# Mutating a minibinder against a RelE/ParE family toxin

The target was a bacterial RelE/ParE family toxin from a type II toxin-antitoxin system.

Target sequence: MKVEYHPAVEKELREIIKYYNGCAAGLGSDFLVEFEKQVASIISNPFLWVEIEKGVRRTLLRRFPYVIYFRIVNPGLLRITVVKHQRRHPRFGRR

Starting binder sequence: QNSPEFEKEFERMAREFLRLARKYGLDMSMARSLVEKGRTDPDAREQVANNLANLEEVEAEAQQ

Backbone model:
């Protein structure tokens, strides 16, 4: 399964990594490792994550208070659409 | 490899995962397959825990 990132996600990840590196050395790397592991978890079982609206699913990171929103565009393509802090809203824009 | 206490804890976790998976309309064939793998595969067991934690958060949000 191929993974595609909405352009905004790349910016969101850079900002999160910068934030955590400001908190403690290496913490941004720990976040990225957790994020990549969770993306692999999505690929392993793409339909075992709650669908919050038609075509849109979400998963939580275990050690960081962040949510990944994604779509299964087709059997071979996963699109990561949003990465955001768990306590921030809204649920979605037009992505 | 697995102690009796660890095996009992996994079975409790798997039961709750399947209950919530059904409640929230997930693919039950896929969910049961993951649980079965988790009986012997530590990576699959961690996946059950990961999916359960996500479903528990969904349920907690629904109660607010």
């Amino acid at each position: 399964m191929k993974v595609e990132y909405h352009p905004a996600v790349e910016k969101e990840l850079r900002e999160i990594i910068k934030y955590y590196n400001g908190c403690a050395a290496g913490l941004g790397s720990d976040f990225l490792v957790e994020f990549e592991k969770q993306v692999a978890s999505i690929i392993s079982n793409p339909f075992l994550w709650v669908e919050i609206e038609k075509g849109v699913r979400r998963t939580l990171l275990r050690r960081f208070p962040y949510v990944i929103y994604f779509r299964i565009v087709n059997p071979g393509l996963l699109r990561i659409t949003v990465v955001k802090h768990q306590r921030r809203h809204p649920r979605f824009g037009r992505r | 490899q697995n102690s009796p206490e660890f095996e009992k804890e996994f079975e409790r976790m798997a039961r709750e995962f399947l209950r919530l998976a059904r409640k929230y309309g997930l693919d039950m064939s896929m969910a049961r397959s993951l649980v079965e793998k988790g009986r012997t595969d530590p990576d699959a067991r961690e996946q059950v825990a990961n999916n359960l934690a996500n479903l528990e958060e969904v349920e907690a949000e629904a109660q607010q």

All structures and binding effects described here were predicted by computation, not measured.

## 1. N to Y at position 50

The first mutant changed N to Y at position 50, in the binder's third helix. In the starting design, which served as the parent, N50 hydrogen-bonded to target Q38 and lay against target W49 and R62. The mutant ranked far worse, and no reliable complex could be modelled. The aromatic ring was probably too large to keep the polar contact that the short amide had made.

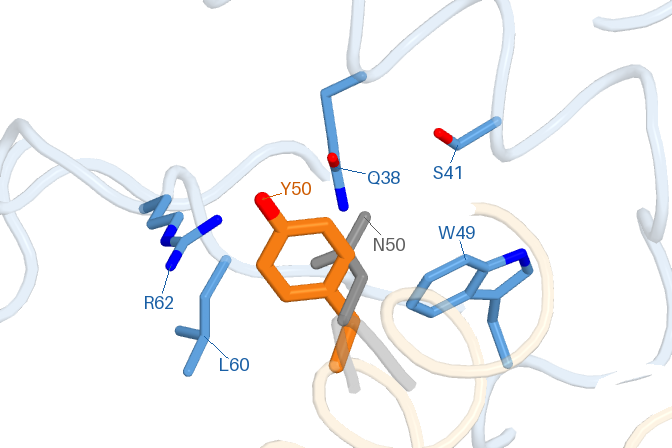
N to Y at position 50 near target Q38, W49 and R62, with the old side chain gray, the new one orange and target residues blue. In every panel, a dashed line is a polar contact in that particular model; the discussion ignores those that don't recur across predictions.

## 2. F to Y at position 17 and N to Q at position 54

Binder F17, in the first helix, only grazed target L48. N54, in the third, rested on target W49, T59 and L60, with hydrogen bonds to T59 and the L60 backbone. The calculation strongly disfavored the pair and left the binder's placement uncertain. A longer amide may have disturbed those bonds, but the added hydroxyl at position 17 could also have been responsible.

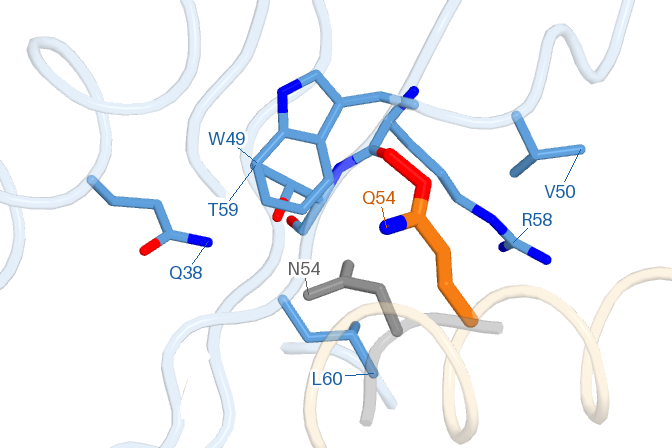
N to Q at position 54, with target W49, T59 and L60.

## 3. L to W at position 55

L55, in the binder's third helix, made only glancing contact with target V50. Tryptophan here was predicted to impair binding severely, and it yielded no dependable model of the complex. So faint an original contact explained little, though the bulky indole may have crowded the interface or the binder's own helices.

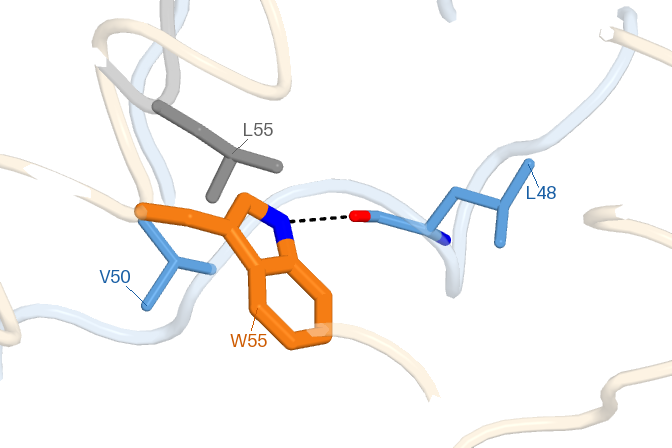
L to W at position 55, with target L48 and V50.

## 4. E to T at position 46 and E to R at position 57

Both positions lay in the binder's third helix. E46 brushed target R62, while E57 leaned on target L60 and hydrogen-bonded to target Q86. This mutant ranked far below the parent, with no well-defined binding mode. Both mutations made the binder more positive near target arginines, so repulsion was plausible, but their effects could not be separated.

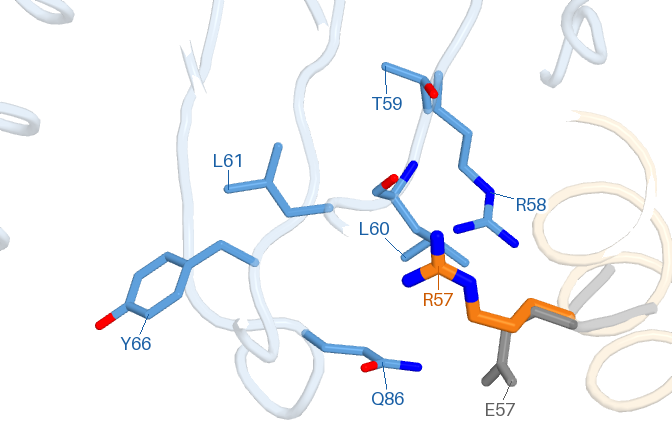
E to R at position 57, overlaid on the parent's pose, with target R58, L60 and Q86.

## 5. E to D at position 46

This mutation shortened binder E46, which had only just reached target R62. Predicted binding was essentially unchanged, and the parent was kept. D46 formed a salt bridge with R62, but an ion pair at an exposed edge may gain little over the interactions with water that it replaces.

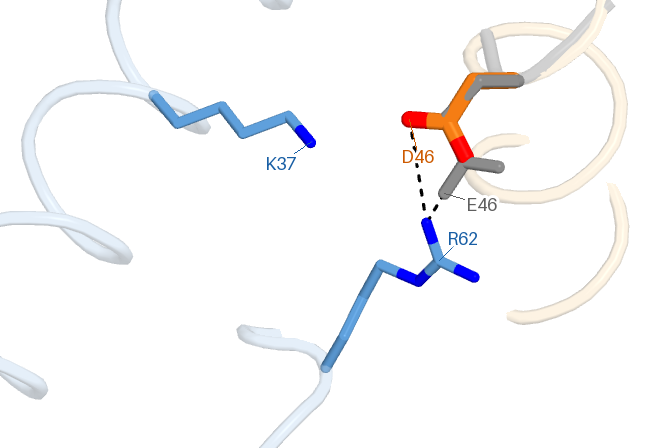
E to D at position 46, with target K37 and R62.

## 6. N to L at position 54

Leucine, similar in size but nonpolar, replaced the binder asparagine that sat against target W49 and hydrogen-bonded to target T59 and the L60 backbone. The calculation disfavored it.

L54 packed against target W49, R58 and L60 but could make neither hydrogen bond. Elsewhere, binder N50 traded target Q38 for the L60 backbone, and binder M30 and E57 lost their packing on target L48 and L60, respectively. New polar contacts, from binder D43 to target K37 and binder Q47 to target Q38, apparently did not compensate. The site seemed to need polar pairing as well as shape.

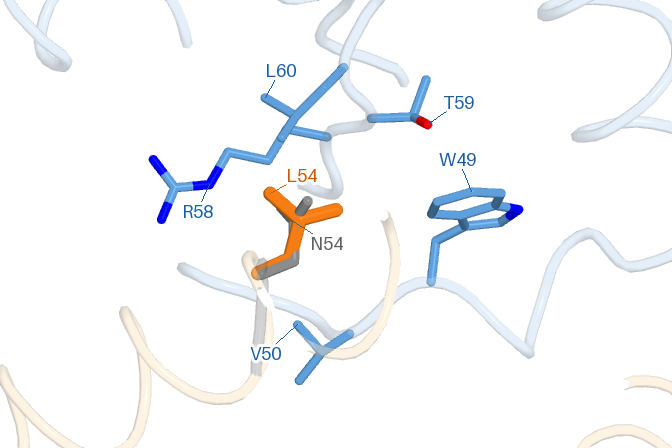
N to L at position 54, with the parent overlaid on the new pose and target W49, R58, T59 and L60 drawn.

## 7. L to I at position 34 and N to F at position 50

L34, in the binder's second helix, packed against target L48, and binder N50 supplied the hydrogen bond to target Q38. Together the mutations were predicted to impair binding greatly, and the complex could not be modelled with confidence. Phenylalanine offered Q38 no polar partner and resembled the earlier tyrosine in bulk, although the branched isoleucine may also have contributed.

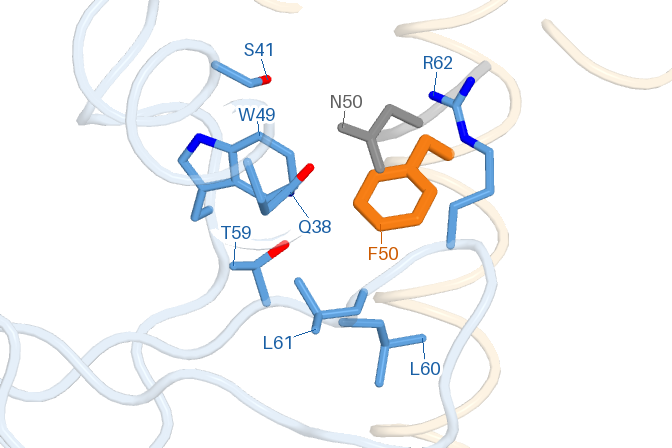
N to F at position 50, with target Q38, W49 and R62.

## 8. E to V at position 57

Binder E57 combined packing against target L60 with a hydrogen bond to target Q86. The valine mutant ranked better and became the new parent. V57 kept the L60 contact and gave up the bond to Q86. A compact hydrophobic group probably suited the neighboring leucine better than a charged one, and the hydrogen bond appeared dispensable.

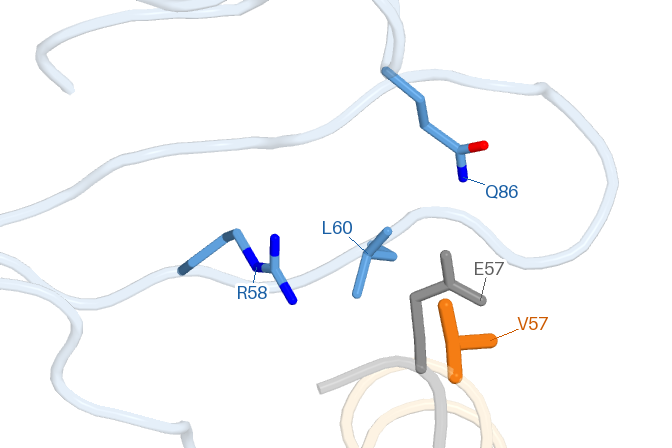
E to V at position 57, with target R58, L60 and Q86.

## 9. N to Q at position 50

In the new parent, binder N50 still hydrogen-bonded to target Q38 and touched target R62. Glutamine, the same amide on a longer chain, was heavily disfavored by the calculation. No trustworthy pose emerged. The likely lesson was that reach mattered here, since keeping the functional group was not enough.

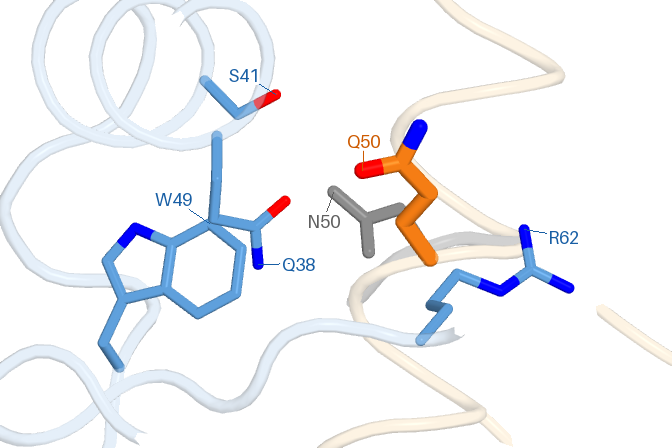
N to Q at position 50, overlaid on the parent's pose, with target Q38, W49 and R62.

## 10. N to Q at position 50 and E to D at position 61

This mutant lengthened binder N50, the partner of target Q38, and shortened binder E61, which formed a salt bridge from the third helix to target R58. It ranked far worse, without a settled position on the target. Glutamine alone had done the same, so little could be learned about the aspartate.

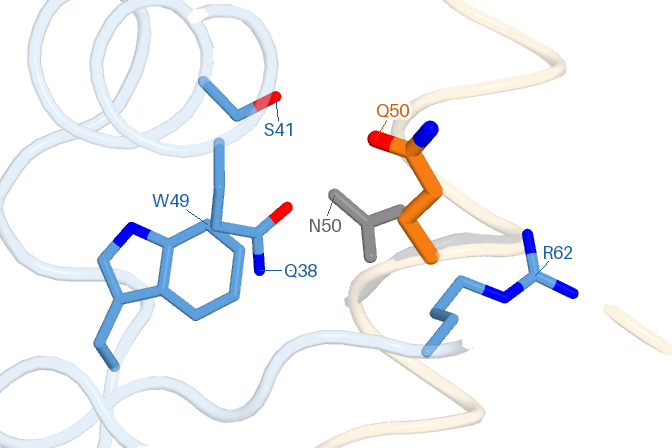
N to Q at position 50, overlaid on the parent's pose, with target Q38, S41, W49 and R62.

## 11. A to E at position 62

A62, near the end of the binder's third helix, had no persistent contact with the target. The mutant ranked about level with the parent and was not carried forward.

E62 also stayed clear of the target, but other contacts shifted. Binder Y24 met target V50, binder E46 paired with target K37, and binder N54 exchanged its bond to target T59 for one to the R58 backbone. Binder M30 left target P46 and F47. These gains and losses may have offset one another.

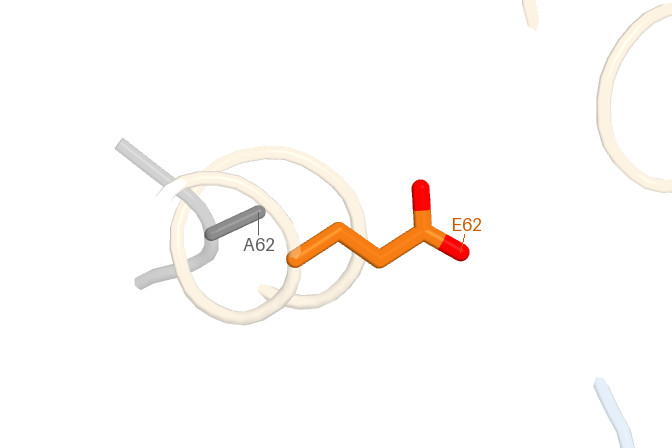
A to E at position 62, with no target residue near enough to be drawn.

## 12. E to S at position 61

Serine replaced binder E61, the salt-bridge partner of target R58. The result was a large predicted impairment of binding, with no reliable docked structure. Being short and neutral, serine could not reproduce the ion pair, which probably anchored this end of the helix.

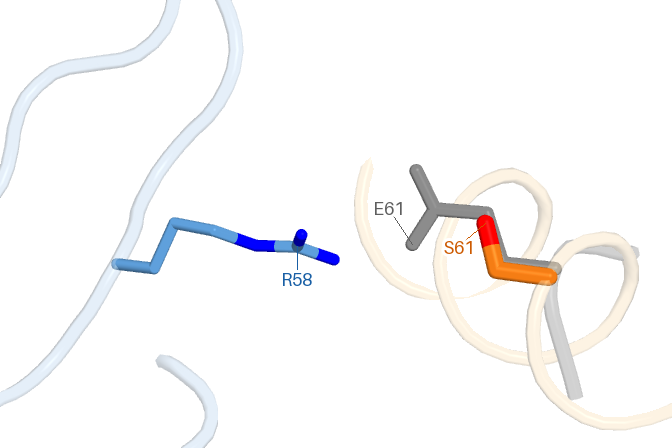
E to S at position 61, overlaid on the parent's pose, with target R58.

## 13. M to L at position 30

M30, in the binder's second helix, lay along the target loop formed by N45, P46, F47 and L48. The leucine mutant ranked worse.

L30 reached only L48 of that loop. Binder N54 also lost its hold on target T59 and L60 and bonded to the R58 backbone instead, while binder E46 gained a salt bridge to target K37 and binder N50 gained packing on target W49. Methionine's long, flexible chain probably followed the loop in a way that branched leucine could not.

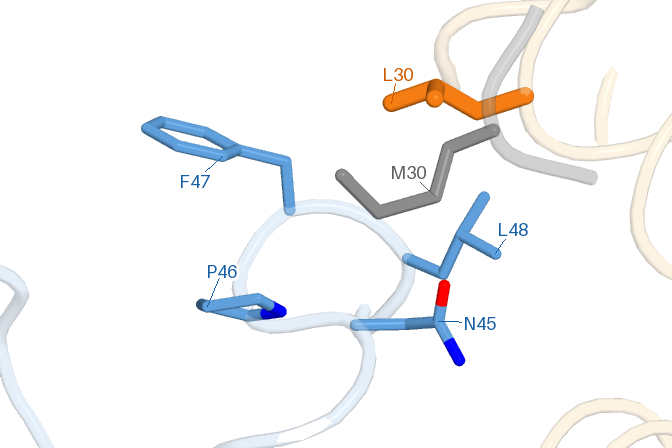
M to L at position 30, with target N45, P46, F47 and L48.

## 14. N to T at position 50 and E to Q at position 61

Binder N50 hydrogen-bonded to target Q38, and binder E61 paired with target R58. Their polar, uncharged replacements were strongly disfavored by the calculation, which found no convincing complex. Threonine may have been too short for Q38, and glutamine lacked the charge for a salt bridge. Either could have accounted for the result.

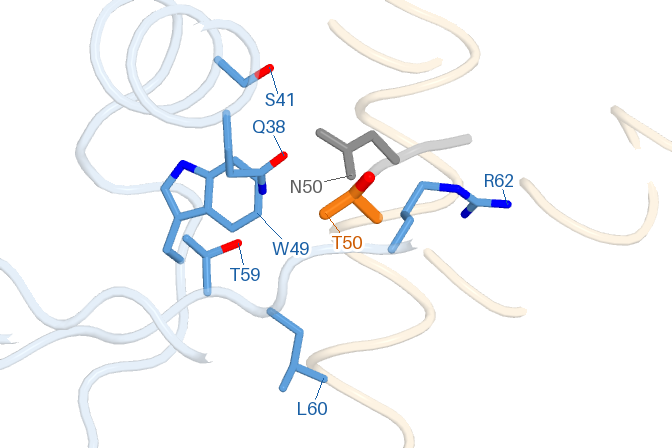
N to T at position 50, with target Q38, W49 and R62.

## 15. R to E at position 15 and V to A at position 58

R15, in the binder's first helix, made no lasting target contact, whereas V58, in the third, packed against target V50. The pair was predicted to improve binding, and this mutant became the parent.

E15 remained away from the target, and A58 only skimmed target V50 and R58, so the contacts did not explain the gain. Alanine may have stabilized the helix or eased crowding, and the charge reversal may have suited the target's basic residues. Neither mutation was tested alone.

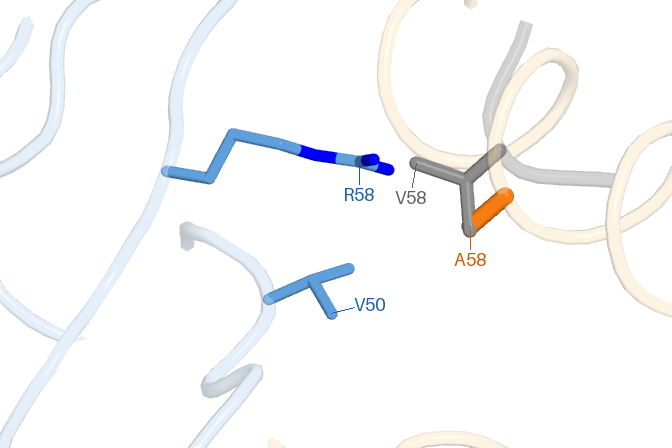
V to A at position 58, with target V50 and R58.

## 16. L to F at position 26

L26, in the loop between the binder's first and second helices, rested against target L48. With phenylalanine there, the design ranked far worse and its pose was unresolved. The contact could have remained hydrophobic, so the likelier difficulty was fitting a larger, rigid ring.

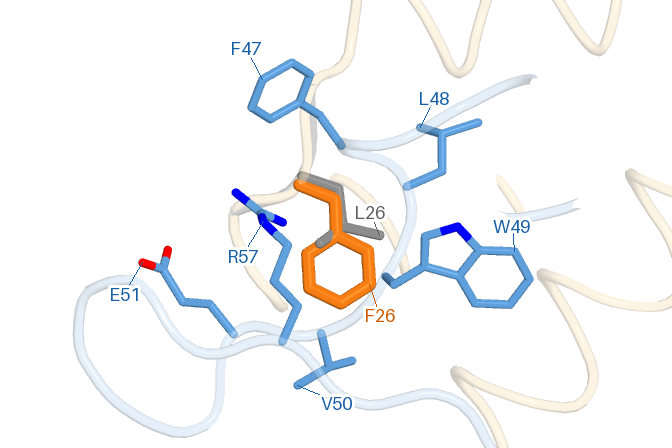
L to F at position 26, overlaid on the parent's pose, with target F47, L48 and V50.

## 17. N to Q at position 54 and A to E at position 58

Binder N54 lay against target W49 and hydrogen-bonded to target T59 and the L60 backbone, while binder A58 lightly touched target V50 and R58. Lengthening both was predicted to impair binding, and the parent was retained.

Q54 kept the W49 contact and the backbone bond but merely packed against T59. E58 packed on V50 and formed a salt bridge with R58, while binder E61 lost its own. Binder L26 gained contact with target V50, and binder E46 paired with target R62. The new glutamate may simply have displaced a useful ion pair, though the lost T59 bond could also have mattered.

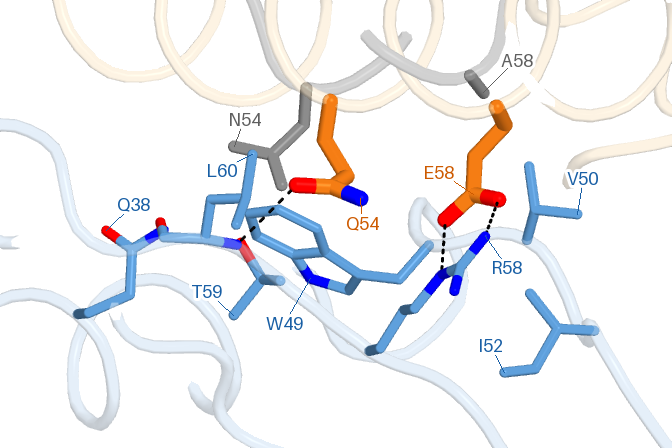
N to Q at position 54 and A to E at position 58, with target W49, V50, R58, T59 and L60.

## What the predictions favor

The best design was mutant 15, which carried E to V at position 57, R to E at position 15 and V to A at position 58. It ranked far better than the starting design, and its interface was predicted with confidence.

Final binder sequence: QNSPEFEKEFERMAEEFLRLARKYGLDMSMARSLVEKGRTDPDAREQVANNLANLEVAEAEAQQ

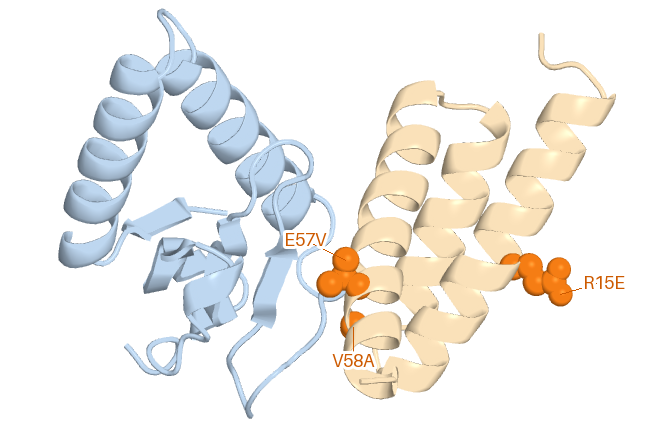
The final complex, with the target pale blue, the binder pale orange and the side chains that differ from the start as orange spheres.

The predictions favored hydrophobic cover for the target loop from N45 to V50. Binder M30 lay along it, L26 and L34 met target L48, and Y24 met target V50. Polar contacts supported this patch: binder D27 and target F47 bonded backbone to backbone, binder Q47 bonded to target N45, and binder N51 bonded to the target L48 backbone while packing on W49.

Along the binder's third helix, the calculation preferred short amides at position 50, for target Q38, and at position 54, for target T59 and the L60 backbone. It also favored a small hydrophobic residue at position 57 against target L60, and glutamate at position 61 opposite target R58. Alanine was compatible with position 58, while the acidic substitutions at positions 46 and 62 made little difference.

On these predictions, a binder should avoid larger aromatic side chains at positions 26, 50 and 55, leucine in place of M30 or N54, a longer amide at position 50, and loss of the ion pair between binder E61 and target R58.